Biochemist: Which surface of the target, the bacterial endoribonuclease YbeY, does this 74-residue minibinder cover?

Target sequence: MIINVIKFEINQSALSSGQKISDLLAKKIATVISRKFNLKRTVRISVGFVRPAQMRELNKKYRRKNKPTDVLSFCLEEDDLLGEIVLCYSEIKQRTPSSSTVKNEVIKALVHGALHLFGFDHEKPRDAKIMLPLQEIIIKNL

Starting binder: MDDRTHVVRVEAAAARRALEQGLEFYENGELSWAPATDLDGREVEVPAFLIELVFNARRDPDTGDVELRPRVNA

The predicted pose of the binder on its target:
């Protein structure tokens, strides 16, 4: 049986080879999330990386915060395209705790952004009680 | 109209220029902004990569203008 899956379209040419998400890992992330949501159709998610100044511009424009952040999700819902996840590698690296790796935190940021595109949120405590445990389950199954 | 949701319109020529600029975002991470107009006629800007993503789906067949309403979370 063919299952409906997420297709990540990851543009990471701005990263060095050691910083990149491997094709195998991207497919694993897509599979784990796709099974969780029992998708009705295959969908696309575009992913890009920006520098801190560019992330600051986006964050200021759309969230009125004049500082960079680690991830922004742009929900578009156009045909099979859910939206764009924009990541800032250097912000993720700066925020990485000693108990983790930068690669693991990039994966967490990607999963976090994908959940937003599926309509999850965490600004209200009630919503966070759903989204954050789901995020942790997805991460554990990678 | 919802206060937190803003429809913007990009004129046809600007939308075509944004295609090239949006591809630069994916090729080398360069963020460019395209001029747009909100429903009140105010001049605003929108990231070129968003126009590139929706160009074929959101282009008005009569005018060539592109309309989009991005919603953003962190």

Structural biologist: It covers a hydrophobic patch where the target's helical L58 and Y62 meet strand residues including F74 and L76. Around it lie polar target residues such as E57, E78, E84 and H116. Every structure and outcome here is computed, not measured.

Biochemist: What happens with R to N at position 69?

Structural biologist: The binder's R69, in strand 4, only grazes the target's C75. The mutant is a better predicted binder and becomes the best design so far. N69 makes the same faint contact, so the contacts don't explain the gain.

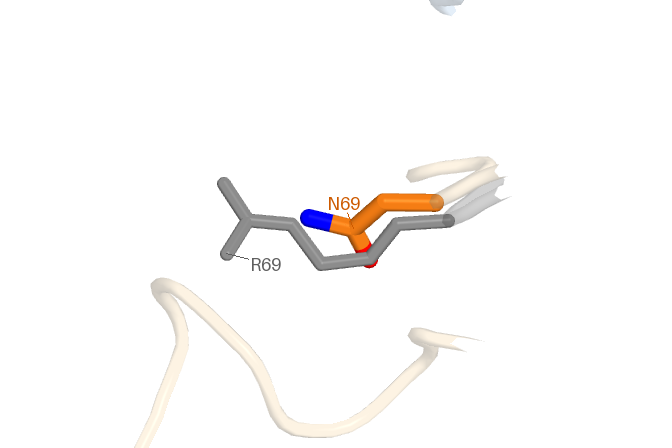
R to N at binder position 69, with the old side chain gray and the new one orange; target residues, blue in these close-ups, are too distant to appear here. Each close-up shows one of several predicted models, with close polar atoms joined by dashes; the description keeps to bonds found in a majority of the models.

Biochemist: And A to P at position 74?

Structural biologist: A74, the binder's C-terminal residue, rests against the target's R63 and makes a backbone hydrogen bond to H112. Predicted binding is reduced, so alanine stays. Proline keeps those contacts and adds backbone bonds to target H116 and H122, but binder E30 loses its salt bridge with target R51. The rigid ring may help locally while shifting the fit elsewhere.

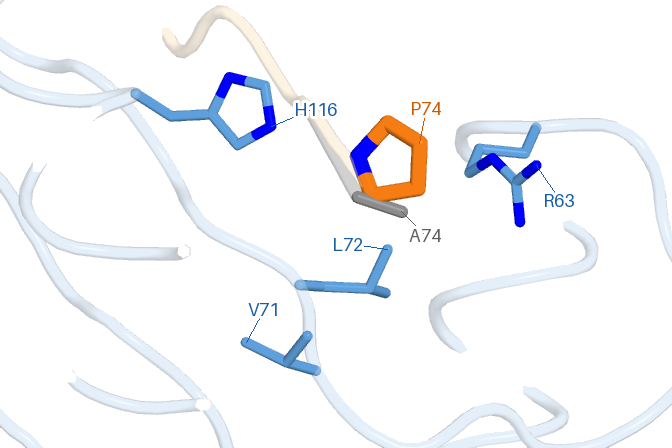
A to P at binder position 74, with target R63, V71, L72 and H116.

Biochemist: What about V to Y at position 46?

Structural biologist: The binder's V46, in strand 3, just brushes target Y62. The substitution is predicted to be severely damaging and is dropped. No reliable bound arrangement emerges, so I can only infer that tyrosine is too bulky here.

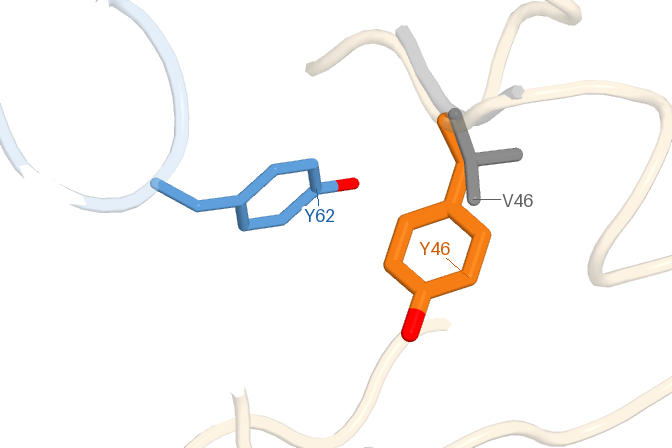
V to Y at binder position 46, with target Y62.

Biochemist: How does N to S at position 73 fare?

Structural biologist: Binder N73, in strand 4, pairs backbone to backbone with the target's S73 and leans on H116. Predicted binding is essentially unchanged, and asparagine stays. Serine preserves both interactions, plausibly because strand pairing uses main-chain atoms that the two residues share.

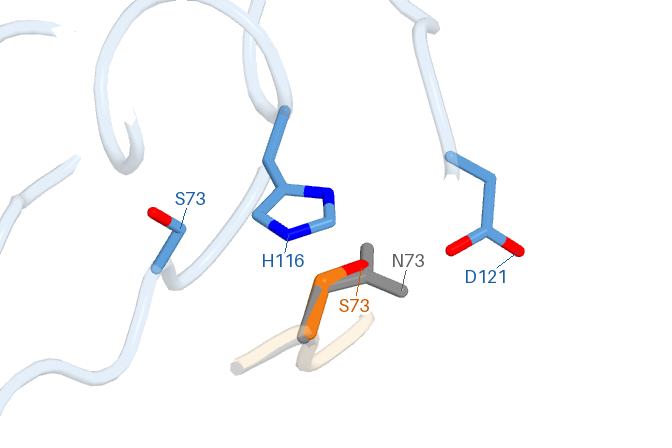
N to S at binder position 73, with target S73, H116 and D121.

Biochemist: And P to W at position 47?

Structural biologist: P47, in the binder's strand 3, nestles against target L58 and Y62. This mutant is a far poorer predicted binder and is set aside. Its placement on the target is uncertain; tryptophan may simply not fit where the compact proline ring sits.

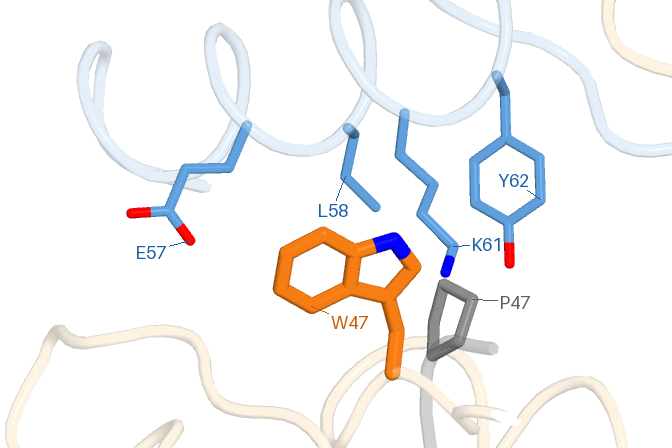
P to W at binder position 47, with target E57, L58, K61 and Y62.

Biochemist: What of P to S at position 47?

Structural biologist: That replaces the same ring against target L58 and Y62. Predicted binding is sharply reduced, again without a trustworthy complex, and proline stays. Serine is small, so bulk cannot be the whole story. Proline probably supplies both a nonpolar fit and a constrained backbone.

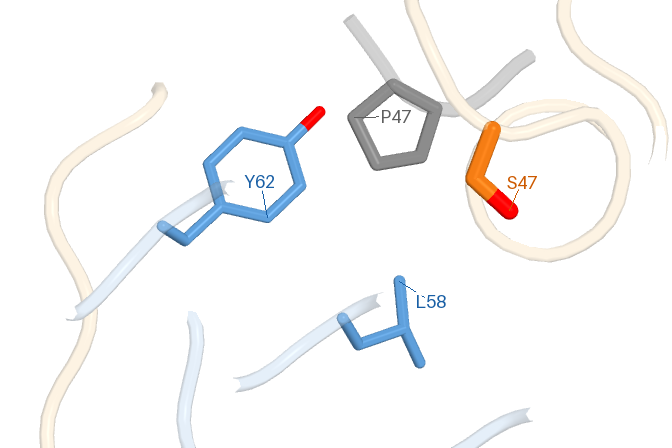
P to S at binder position 47, with target L58 and Y62.

Biochemist: What does L to I at position 50 do?

Structural biologist: The binder's L50, in helix 2, lies on target F74 and L76. The substitution is predicted to be strongly damaging, so leucine stays. Isoleucine reaches F74 but not L76. Elsewhere, binder E27 and W33 lose hydrogen bonds to target S13 and E57, while binder D3 gains a salt bridge to target R64 and binder L53 meets target G83. Isoleucine branches closer to the backbone, which may alter how the helix sits.

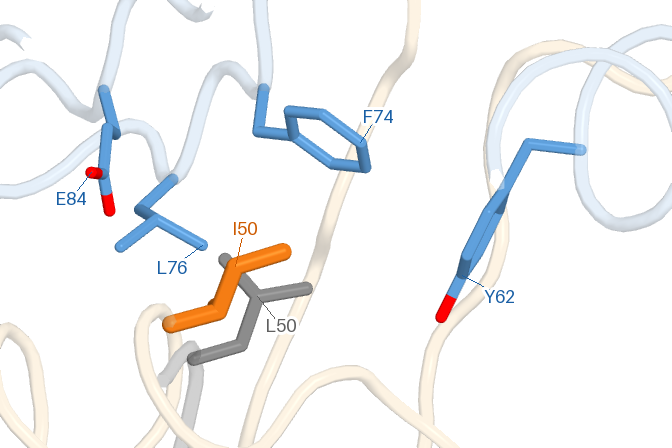
L to I at binder position 50, with target Y62, F74, L76 and E84.

Biochemist: And Y to L at position 26?

Structural biologist: Y26, in the binder's helix 1, contacts target N11 and E84, hydrogen bonds to E84, and bonds through its backbone to S13. The mutant is a much poorer predicted binder and is discarded. No dependable complex is modelled, but a purely nonpolar side chain may be ill suited to these polar neighbors.

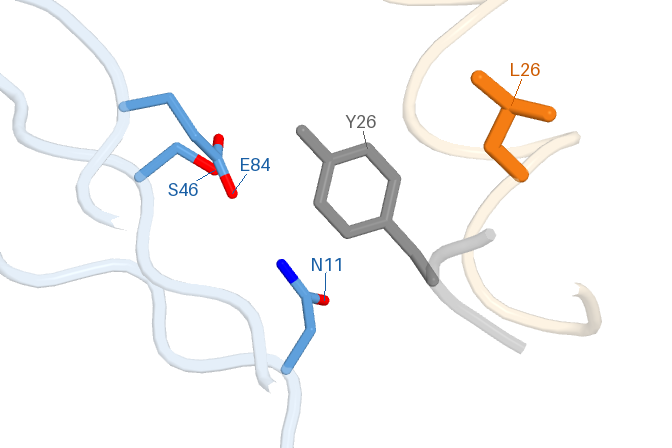
Y to L at binder position 26, laid onto the earlier design's pose, with target N11, S46 and E84.

Biochemist: How about A to V at position 57?

Structural biologist: Binder A57, in helix 2, sits against the target's E78. Predicted binding is greatly reduced, and alanine stays. The docking is too uncertain to read contacts from. Valine may crowd the glutamate with nonpolar bulk, and its branching is also less favorable in a helix.

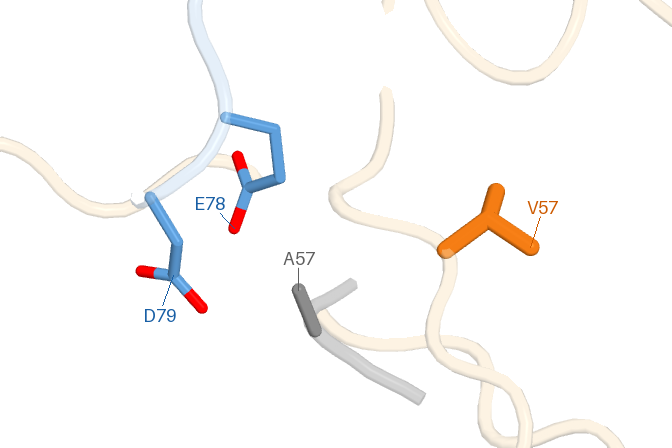
A to V at binder position 57, laid onto the earlier design's pose, with target E78 and D79.

Biochemist: And P to G at position 47?

Structural biologist: Here again the binder's proline lies against target L58 and Y62. Glycine is predicted to be severely damaging, gives no convincing complex, and is not kept. Large, small and absent side chains all fare badly, suggesting that proline's particular shape and rigidity matter.

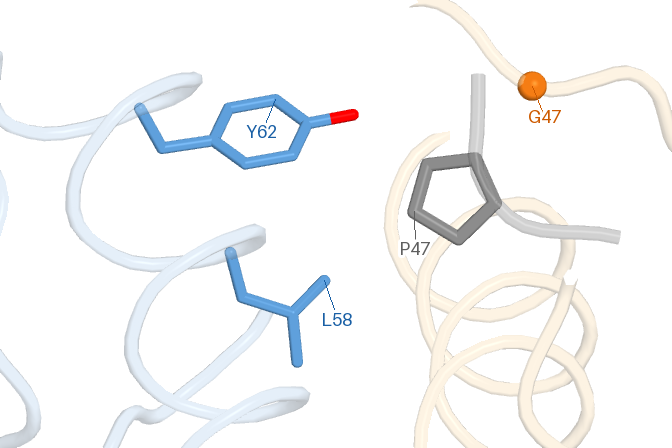
P to G at binder position 47, laid onto the earlier design's pose, with target L58 and Y62.

Biochemist: What about P to F at position 70?

Structural biologist: The binder's P70, in strand 4, touches target Y62. Predicted binding is greatly improved, and this becomes the best design so far, carrying N69 and F70. Phenylalanine contacts both Y62 and F74 on the target, probably filling out the aromatic patch; removing proline may also suit the strand. Binder R4 gains a salt bridge to target D121. Helix 1 rearranges its contacts too: binder F25 leaves target V50, and binder Y26 trades target N11 and S13 for G48 and V50.

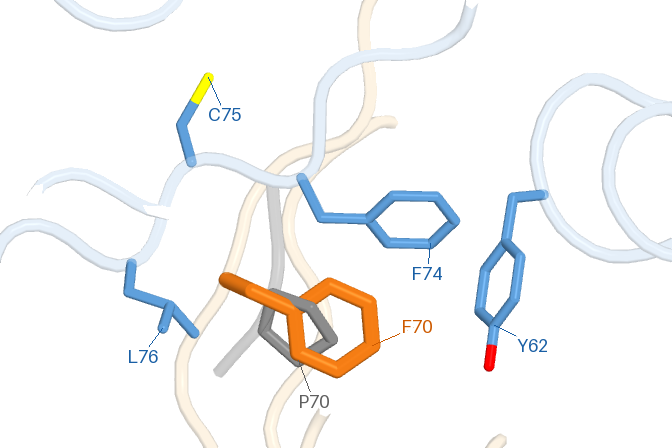
P to F at binder position 70, with target Y62, F74, C75 and L76.

Biochemist: And R to K at position 58?

Structural biologist: Binder R58, in helix 2, lies against target E78 and forms a salt bridge with it. The substitution is predicted to be tolerated, with no clear gain, so arginine stays. Lysine keeps both interactions, although some helix 1 contacts shuffle. Either positive side chain appears able to serve this glutamate.

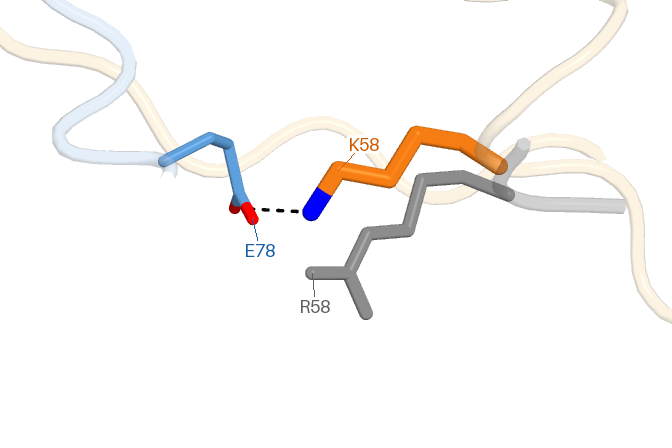
R to K at binder position 58, with target E78.

Biochemist: What happens with Y to K at position 26 together with A to S at position 57?

Structural biologist: In the best design so far, binder Y26 contacts target G48, V50 and E84 and hydrogen bonds to E84, while binder A57 has no consistent partner. The double mutant is a better predicted binder, and both substitutions are carried forward. K26 rests on target N11, and S57 hydrogen bonds to target E78. Binder F25 returns to target V50, and binder L31 and W33 engage target E57, while binder residues 27 to 29 lose backbone bonds to target A14 and R51.

Polar side chains may suit these sites better than the leucine and valine did, though those were tried before F70 arrived. Neither substitution appears alone, so neither can take the credit.

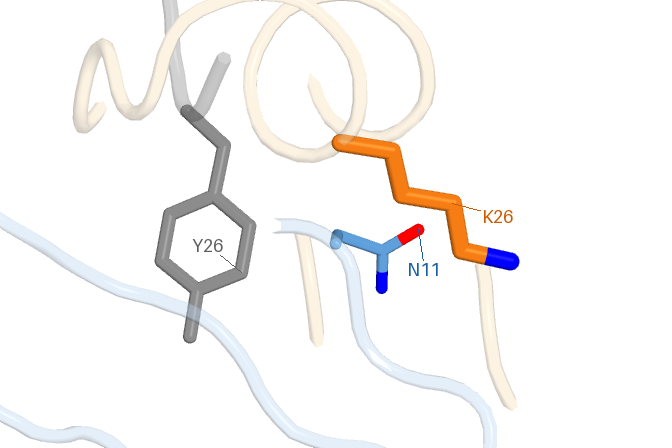
Y to K at binder position 26, with the old binder laid onto the new pose and target N11 drawn.

Biochemist: How does R to I at position 4 fare?

Structural biologist: R4, in a binder loop, forms a salt bridge with target D121. Predicted binding is about unchanged, and arginine is retained. Isoleucine makes no lasting target contact, so that bridge seems to contribute little, perhaps because water competes for the charges.

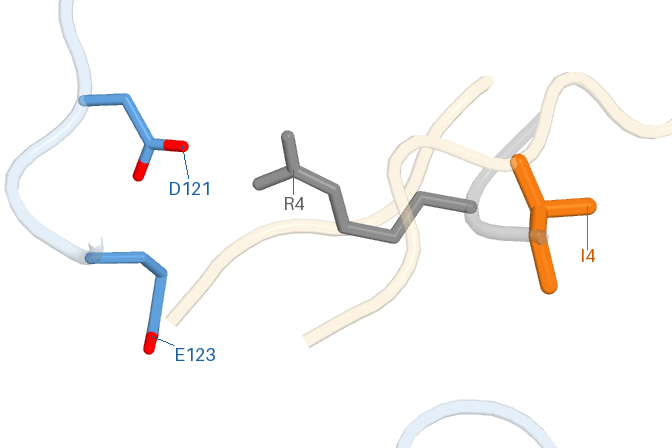
R to I at binder position 4, with target D121 and E123.

Biochemist: And L to V at position 31?

Structural biologist: The binder's loop residue L31 lies along target Q54, E57 and L58. Valine is predicted to be tolerated but is not adopted. It keeps Q54 and L58 and loses E57, while binder F25 and F49 pick up target G48 and L58, respectively. A shorter nonpolar side chain seems sufficient.

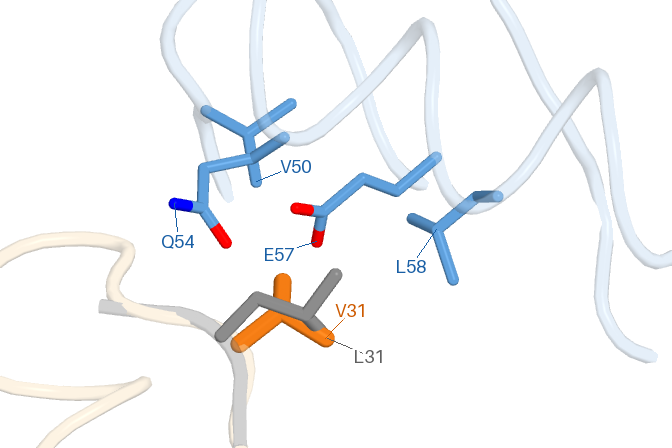
L to V at binder position 31, with target V50, Q54, E57 and L58.

Biochemist: What about N to S at position 73 in this newer background?

Structural biologist: Binder N73 still pairs with the backbone of target S73 and touches H116. Once more the mutant is neither a better nor a poorer predicted binder, and asparagine stays. Serine keeps both contacts, though binder A74 loses a backbone bond to target H116. That again points to the main chain mattering most here.

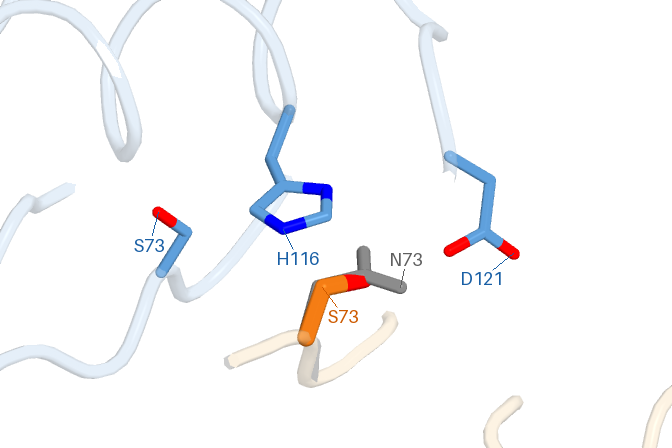
N to S at binder position 73, with target S73, H116 and D121.

Biochemist: And H to N at position 6 with F to M at position 25?

Structural biologist: Binder H6, in strand 1, touches target Y62, and binder F25, in helix 1, touches target V50. The pair is predicted to be damaging and is not kept. Both replacements retain those partners. Binder E27 loses its backbone bond to target S13, while binder N28, F49 and L53 gain contacts with target R51, L58 and E84, respectively. Flat rings may pack better here, but the contacts give no clear explanation, and the blame cannot be divided.

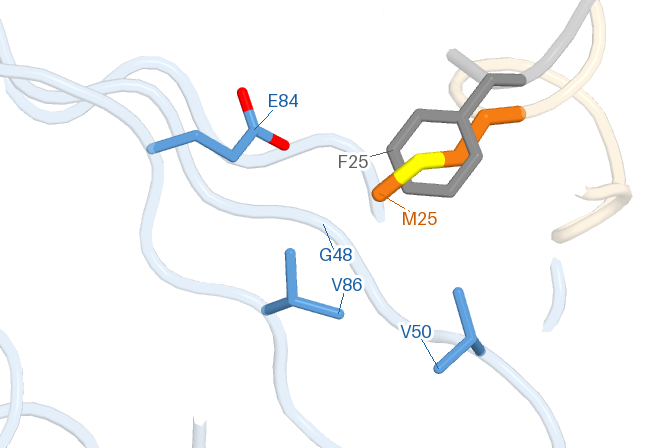
F to M at binder position 25, with target G48, V50, E84 and V86.

Biochemist: Which design is best overall?

Structural biologist: The one combining R to N at position 69, P to F at position 70, Y to K at position 26 and A to S at position 57. It is a far better predicted binder than the start, with a confidently modelled interface.

Final binder: MDDRTHVVRVEAAAARRALEQGLEFKENGELSWAPATDLDGREVEVPAFLIELVFNSRRDPDTGDVELNFRVNA

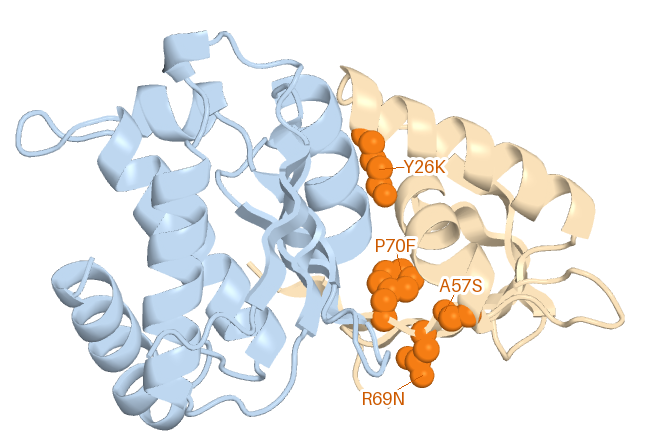
The whole final complex, with the target pale blue, the binder pale orange and side chains that differ from the start as orange spheres.

Biochemist: So what does this target want from a binder?

Structural biologist: The predictions favor closely fitted nonpolar side chains over the target's L58, Y62, F74 and L76. On the binder, that means proline at 47, leucine at 50 and phenylalanine at 70, the substitution behind the largest predicted gain. Binder W33, F49, L53, V54 and V72 also cover this patch, though they are never varied. Binder residues 71 and 73 pair with the backbone of target C75 and S73.

Around that core, the predictions favor polar binder residues: arginine or lysine at 58 facing target E78, lysine at 26 together with serine at 57, and, for unclear reasons, asparagine at 69. Binder positions 4, 31 and 73 allow some latitude.

They disfavor replacing the binder's P47, or introducing tyrosine at 46, isoleucine at 50, leucine at 26, valine at 57, proline at 74, or asparagine at 6 together with methionine at 25. On this surface, a snug hydrophobic center with polar edges appears to matter more than simply adding contacts.